# Nanobody edits against a bacterial lineage-specific thermal regulator protein

Target sequence: MSDNESLVKNKIKELRKGVLELAVLKIISDSERYGYDIIEVLKDGSLATSEGTIYPLLTRLKNEGLIVYKWEESDKGPPRKYYTISDKGRDLMDELLEEWRKIDSGLRKIIGGR

Starting nanobody, numbered sequentially along the chain: QVQLQESGGGLVQPGGSLRLSCTASESISSLEGMGWYRQISGKERELVARIQTENGKKDYSDSVKGRFTITRDNTKNTVYLQMNSLKRGDTAVYYCNALVEDGLEISQIWGQGTQVTVSS

Predicted structure:
Amino acid sequence: MSDNESLVKNKIKELRKGVLELAVLKIISDSERYGYDIIEVLKDGSLATSEGTIYPLLTRLKNEGLIVYKWEESDKGPPRKYYTISDKGRDLMDELLEEWRKIDSGLRKIIGGR
Amino acid sequence: QVQLQESGGGLVQPGGSLRLSCTASESISSLEGMGWYRQISGKERELVARIQTENGKKDYSDSVKGRFTITRDNTKNTVYLQMNSLKRGDTAVYYCNALVEDGLEISQIWGQGTQVTVSS
């Protein structure tokens, strides 16, 4: 990988970082999700990412009290883990959505104007 | 990887009791849960009992409810299965099972199994 390609990838990653957290909180707030379901929804929304990115993010959000998980027994296989948003997480998500709308509106004026 | 050491199996008469023990090589408070499965000869392995680590919730198969009790001792890294009122149909290899977080999933770790035989 060239130095320029590495720079571009790193800058794109930084740009996506805050958006990924908001997207994950929103996905989980809409319904309980397996971790792989979260990856699938992100992919469908053109925010495709890897397990290696999502798992540390989910771990951090859990440790911050913004999400919780639960699991249910299975008759034969291991229990399955679901993620859901906490009250604290929903409050944060609401603030982040409001701020995102301001950013989106402002950036559209700068980029395109009308 | 977590290692599990079982003990307490053996031969017992119908109506008798046994207590199985399973000691983990790591703190059981770091596991998602621990429990017991059994394999009756000619059948698939089935859940007998499990205790969830965080909330202490216990789950039992219908065939053992009221007769078996799962407990844990975090200071000894051990879970126990007290088996009372044993029946011939309880004859099986009993496997200790631990649940560990594995990225976005939960994985199972198994003990080697201990034979329980209920026979007169």

All structures were computed, and every statement about binding rests on a prediction rather than a measurement.

## Design 1: L104I and Q108P

In CDR3 of the starting nanobody, the initial parent, Leu104 lay against target Gly35, Tyr36, Glu51 and Tyr55, and Gln108 against target Pro78. With both replaced, predicted affinity fell. No reliable binding pose emerged. Isoleucine's branching or proline's rigidity may have disturbed the loop, but the edits could not be separated.

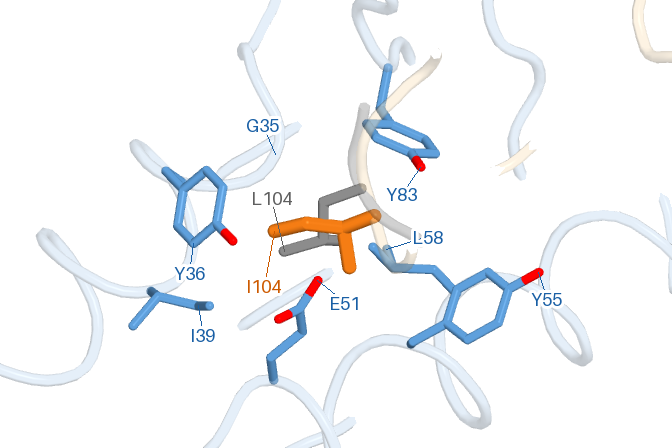
The L104I edit near target Gly35, Tyr36, Glu51 and Tyr55, with the old side chain gray, the new one orange and target residues blue. Here and below, any dashes link polar atoms that lie close in one sampled model; the text goes by what most predictions agree on, which may be fewer bonds.

## Design 2: L104V

Leu104 alone was shortened at its site among target Gly35, Tyr36, Glu51 and Tyr55. The design scored level with the parent and was not retained. Val104 kept those contacts and formed backbone hydrogen bonds to target Glu51 and Tyr83, suggesting room for more than one aliphatic shape.

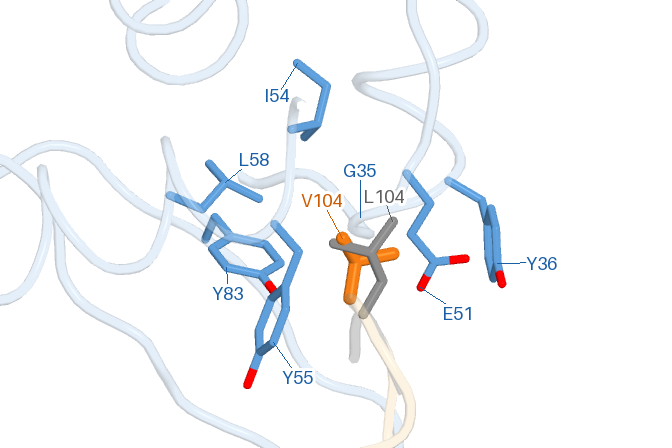
The L104V edit with target Tyr36, Glu51, Tyr55 and Tyr83.

## Design 3: Q52R

Gln52 in CDR2 rested on target Trp71. Arginine left predicted affinity essentially unchanged, and the parent stood. Arg52 lay on the same ring, and its charge apparently added little.

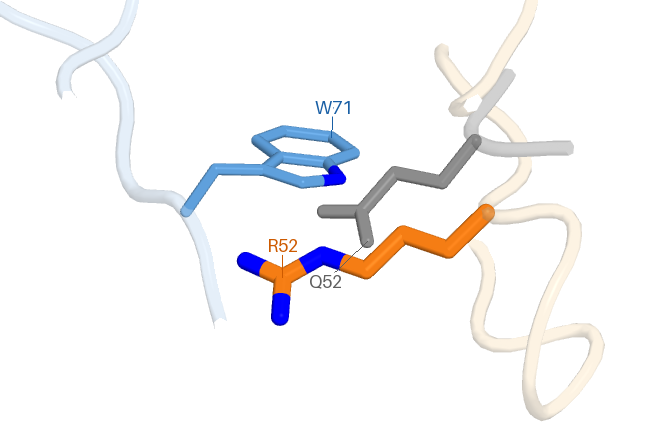
The Q52R edit beside target Trp71.

## Design 4: E101D

Glu101 in CDR3 packed against and hydrogen-bonded to target Tyr55, and formed a salt bridge with target Lys81. The aspartate design underperformed in silico. Asp101 kept the salt bridge but hydrogen-bonded to target Tyr69 instead. Binder Leu104 also lost Tyr55, while binder Ile106 gained target Pro79. The shorter side chain probably could not reach Tyr55, a loss that its charge did not offset.

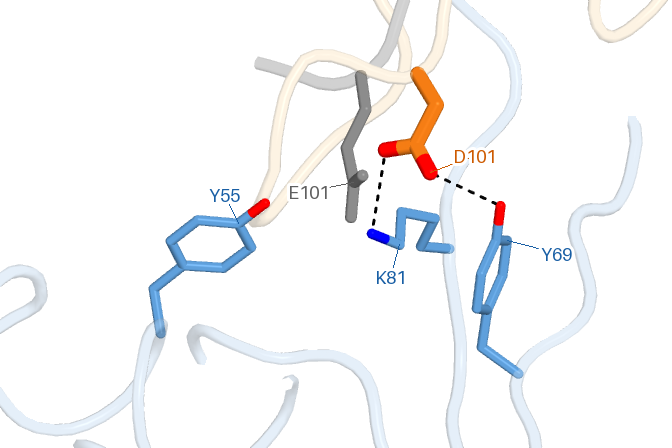
The E101D edit with target Tyr55, Tyr69 and Lys81.

## Design 5: E101Q and G103Q

Two CDR3 residues became glutamine: Glu101, which engaged target Tyr55 and Lys81, and Gly103, whose backbone hydrogen-bonded to Lys81. Predicted affinity rose, and this design became the parent.

Gln101 packed on both Tyr55 and Lys81 and hydrogen-bonded to the lysine, while Gln103 lay against target Glu51. Binder Glu32 exchanged its hydrogen bond to target Tyr69 for a salt bridge with Lys81. Binder Glu54 took up Tyr69, and binder Ile106 gained target Pro78. Glutamine preserves glutamate's reach, and its neutrality may have freed Lys81 to pair with Glu32, although neither edit could be credited alone.

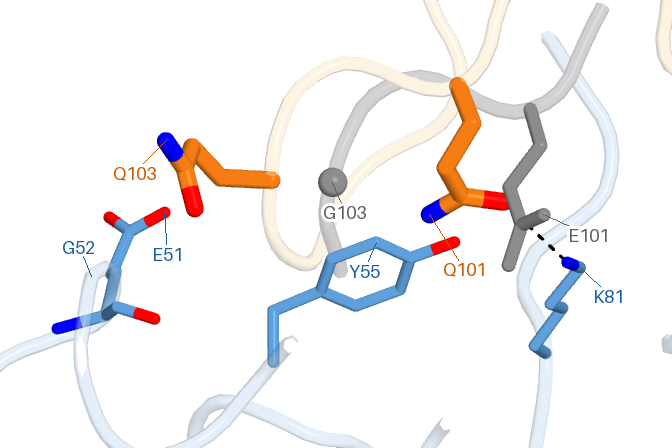
The E101Q and G103Q edits with target Glu51, Tyr55 and Lys81.

## Design 6: E32F

Glu32 in CDR1, now paired with target Lys81, was replaced by phenylalanine. The result scored below the parent. Phe32 packed against target Trp71 and Lys81; binder Glu105 gained a hydrogen bond to target Tyr36, and binder Ile106 lost target Pro79. The added packing seemingly did not repay the lost salt bridge.

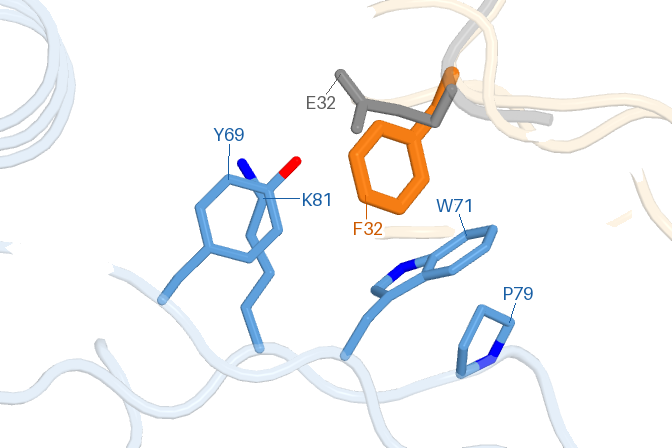
The E32F edit with target Trp71 and Lys81.

## Design 7: E32R

Arginine reversed the charge of Glu32, the salt-bridge partner of target Lys81. Predicted affinity fell sharply, and the nanobody could not be placed with confidence. A likely cause was the exchange of attraction to the lysine for repulsion.

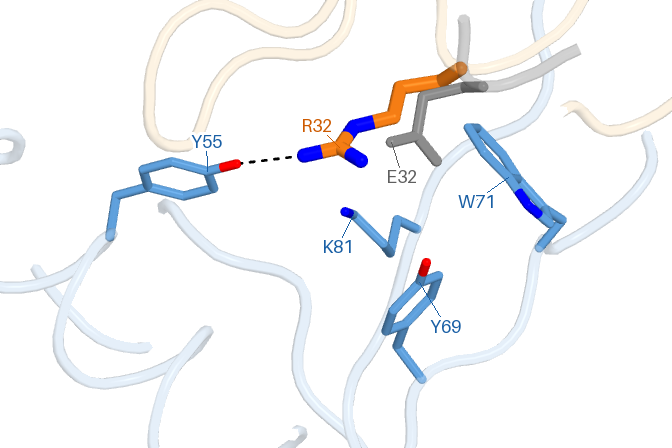
The E32R edit with target Tyr55, Trp71 and Lys81.

## Design 8: Q52F

Phenylalanine replaced Gln52 where CDR2 met target Trp71. This design outperformed the parent in silico and succeeded it. Phe52 packed on Trp71, as did binder Glu32, while binder Arg50 left that ring. Binder Glu105 and Ile106 lost their packing on target Tyr36 and Pro79, respectively. A broad aromatic face plausibly suited the indole better than glutamine or arginine had, outweighing those losses.

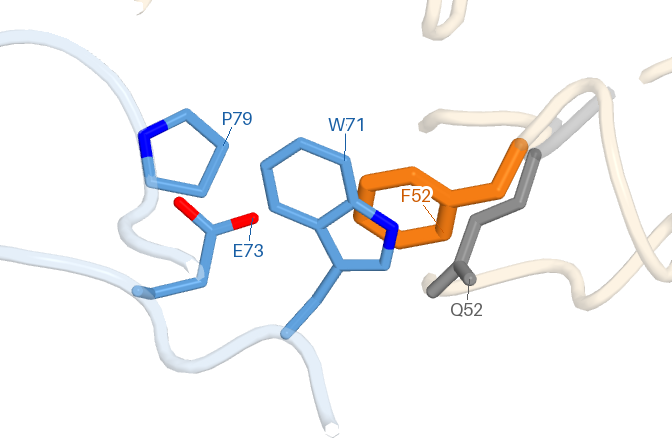
The Q52F edit with target Trp71, Glu73 and Pro79.

## Design 9: E105K

Glu105 in CDR3 only grazed target Tyr36 and Glu51. Reversing its charge made no clear difference to predicted affinity, so the parent was kept. Lys105 made the same marginal contacts and was probably too loosely engaged for its charge to matter.

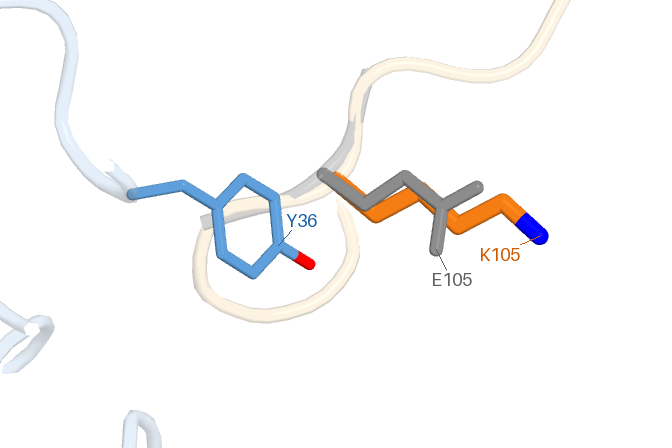
The E105K edit near target Tyr36.

## Design 10: D102H

Asp102 in CDR3 made only glancing contact with target Glu51. The histidine design scored above the parent and was carried forward. His102 was just as peripheral, so the contacts did not explain the gain. Removing a negative charge near Glu51 may have helped, although doing so at binder position 105 had not.

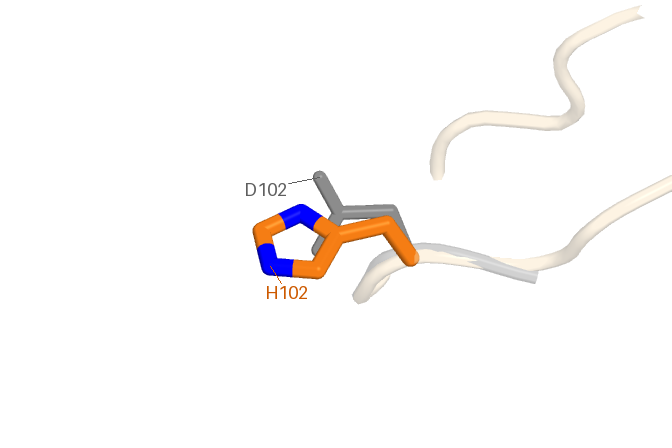
The D102H edit, with no target residue close enough to be drawn.

## Design 11: G56N and E105K

Gly56 in CDR2 had no persistent target contact, and Glu105 brushed target Tyr36 and Glu51. Editing both produced a design on a par with the parent in silico, and it was set aside. Asn56 found no steady partner and Lys105 stayed marginal, consistent with both lying outside the core interface.

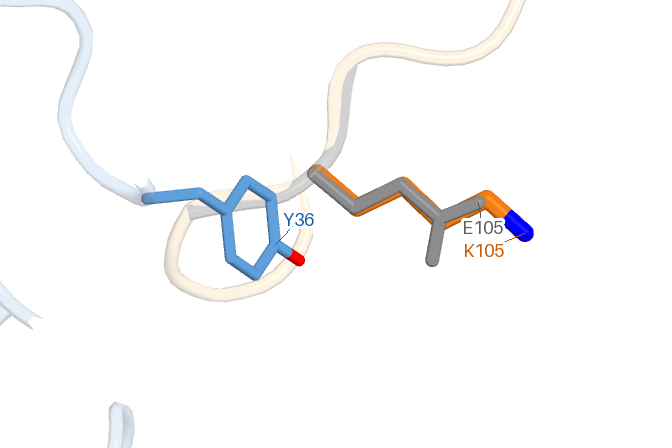
The E105K edit of this pair, near target Tyr36.

## Design 12: F52I and E54R

In the parent's CDR2, Phe52 covered target Trp71 and Pro79, while Glu54 formed a salt bridge with target Lys62 and a hydrogen bond to target Tyr69. The double edit scored far below the parent.

Ile52 retained only Trp71, and Arg54 scarcely reached Tyr69. Binder Arg50 also lost Pro79. Binder Tyr37 gained a hydrogen bond to target Glu73, binder Leu99 gained Trp71, and binder Asp59 no longer sat near the like-charged Glu73, but these shifts evidently did not compensate. The lost ring and the charge reversal near Lys62 may both have contributed.

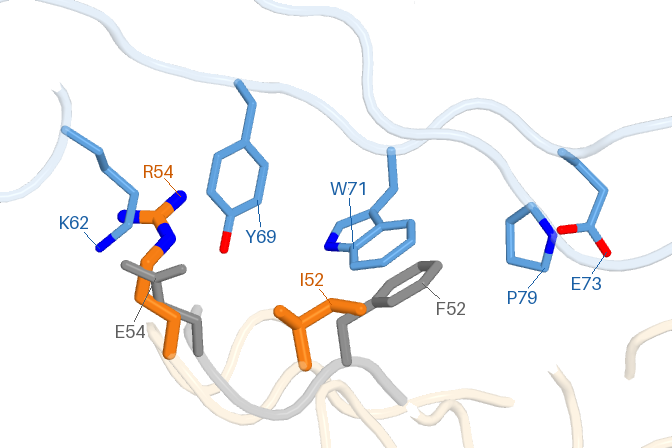
The F52I and E54R edits with target Lys62, Tyr69, Trp71 and Pro79.

## Design 13: E105P

Proline replaced Glu105, which lightly touched target Tyr36 and Glu51. A large fall in predicted affinity followed. Pro105 packed on Tyr36, but binder Gln103 lost Glu51 and framework Leu47 lost target Glu73. Since lysine had been tolerated, the likely problem was proline's constraint on the CDR3 backbone, directly beside Leu104.

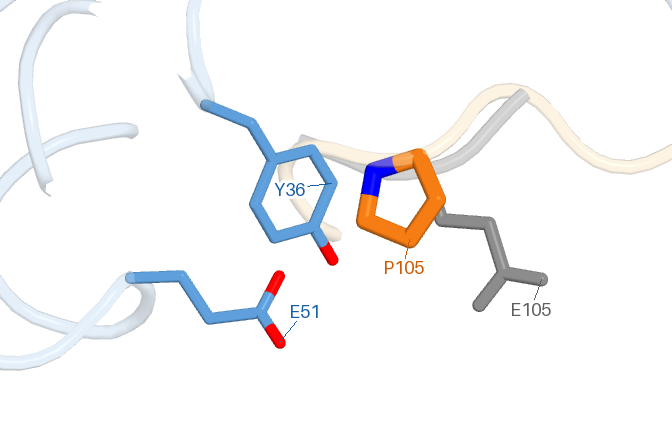
The E105P edit with target Tyr36 and Glu51.

## Design 14: F52N

Phe52, lying on target Trp71 and Pro79, was changed to asparagine. The design underperformed the parent in silico. Asn52 gave up both contacts for a hydrogen bond to target Tyr69. As with the earlier CDR2 double edit, binder Tyr37 engaged target Glu73, binder Leu99 met Trp71, and binder Asp59 was no longer close to Glu73. A small polar group apparently could not substitute for aromatic packing.

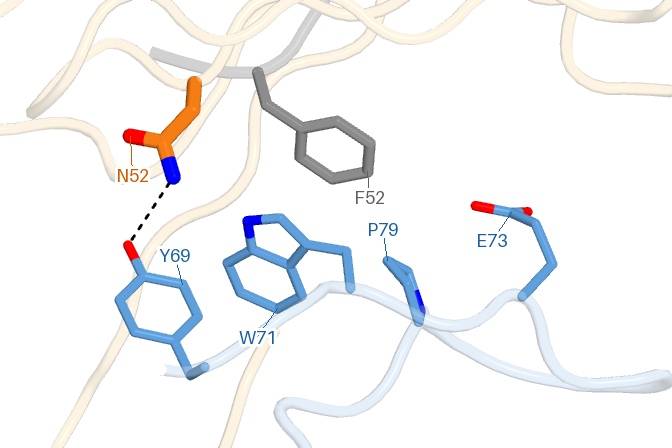
The F52N edit with target Tyr69, Trp71 and Pro79.

## Design 15: G56N

Gly56, which lacked a stable target contact, was edited alone. Predicted affinity held steady, and the parent remained. Asn56 likewise stayed clear of the target, which probably explained the indifference.

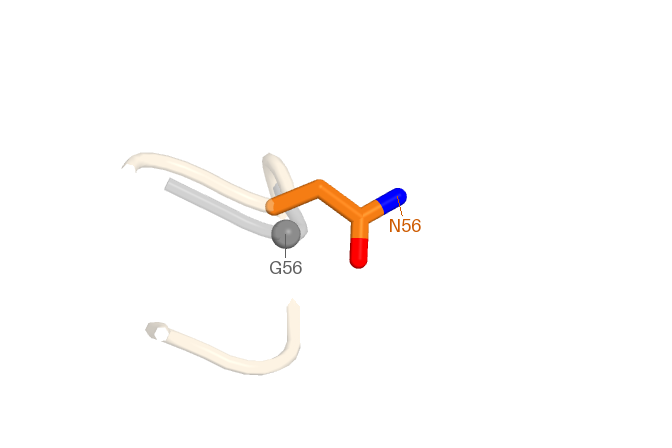
The G56N edit, with no target residue within drawing range.

## Design 16: E32R and I106V

Glu32 packed on target Trp71 and paired with target Lys81, while Ile106 in CDR3 lay against target Trp71 and Pro78. With both edits, predicted affinity fell. Val106 preserved both contacts. Arg32 kept Trp71 and hydrogen-bonded to target Tyr55, but placed its positive charge near Lys81. Repulsion was the likelier cause, given the earlier E32R result, though an effect of valine could not be excluded.

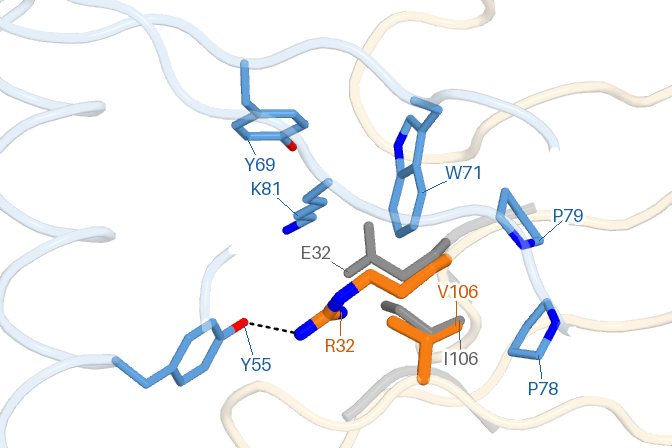
The E32R and I106V edits with target Tyr55, Trp71, Pro78 and Lys81.

## The final design

Design 10 was the best overall, carrying Q52F, E101Q, D102H and G103Q. It scored far above the starting nanobody in silico, with moderate confidence in its predicted interface.

Final sequence: QVQLQESGGGLVQPGGSLRLSCTASESISSLEGMGWYRQISGKERELVARIFTENGKKDYSDSVKGRFTITRDNTKNTVYLQMNSLKRGDTAVYYCNALVQHQLEISQIWGQGTQVTVSS

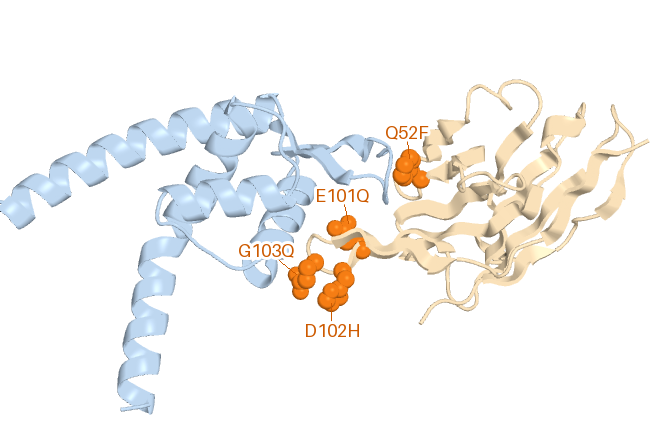
The final complex, with the target pale blue, the binder pale orange and side chains that differ from the start shown as orange spheres.

## What the predictions favored

On the target's strand and loop surface, the predictions favored an aromatic residue at binder position 52 over Trp71 and Pro79. Binder Leu99, Ile106 and Gln108 extended this packing across Trp71, Pro78 and Pro79. Acidic residues at binder positions 32 and 54 complemented target Lys81 and Lys62, although position 54 was never edited alone. Binder Arg50 paired with target Glu73.

Along the target's helices, the models favored a side chain at binder position 101 long enough to span Tyr55 and Lys81, with the best result from glutamine accompanied by Gln103 against target Glu51. An aliphatic residue at binder position 104 occupied the site formed by target Gly35, Tyr36, Ile39, Glu51 and Tyr55, and leucine and valine performed alike. Histidine was preferred to aspartate at binder position 102 for unclear reasons, while Asn56 and Lys105 were neutral.

The predictions disfavored losing the acid at binder position 32, especially to arginine, shortening position 101 to aspartate, putting a small polar residue at 52, and introducing proline at 105. The pairs F52I with E54R and L104I with Q108P were also disfavored, without either being traced to a single edit.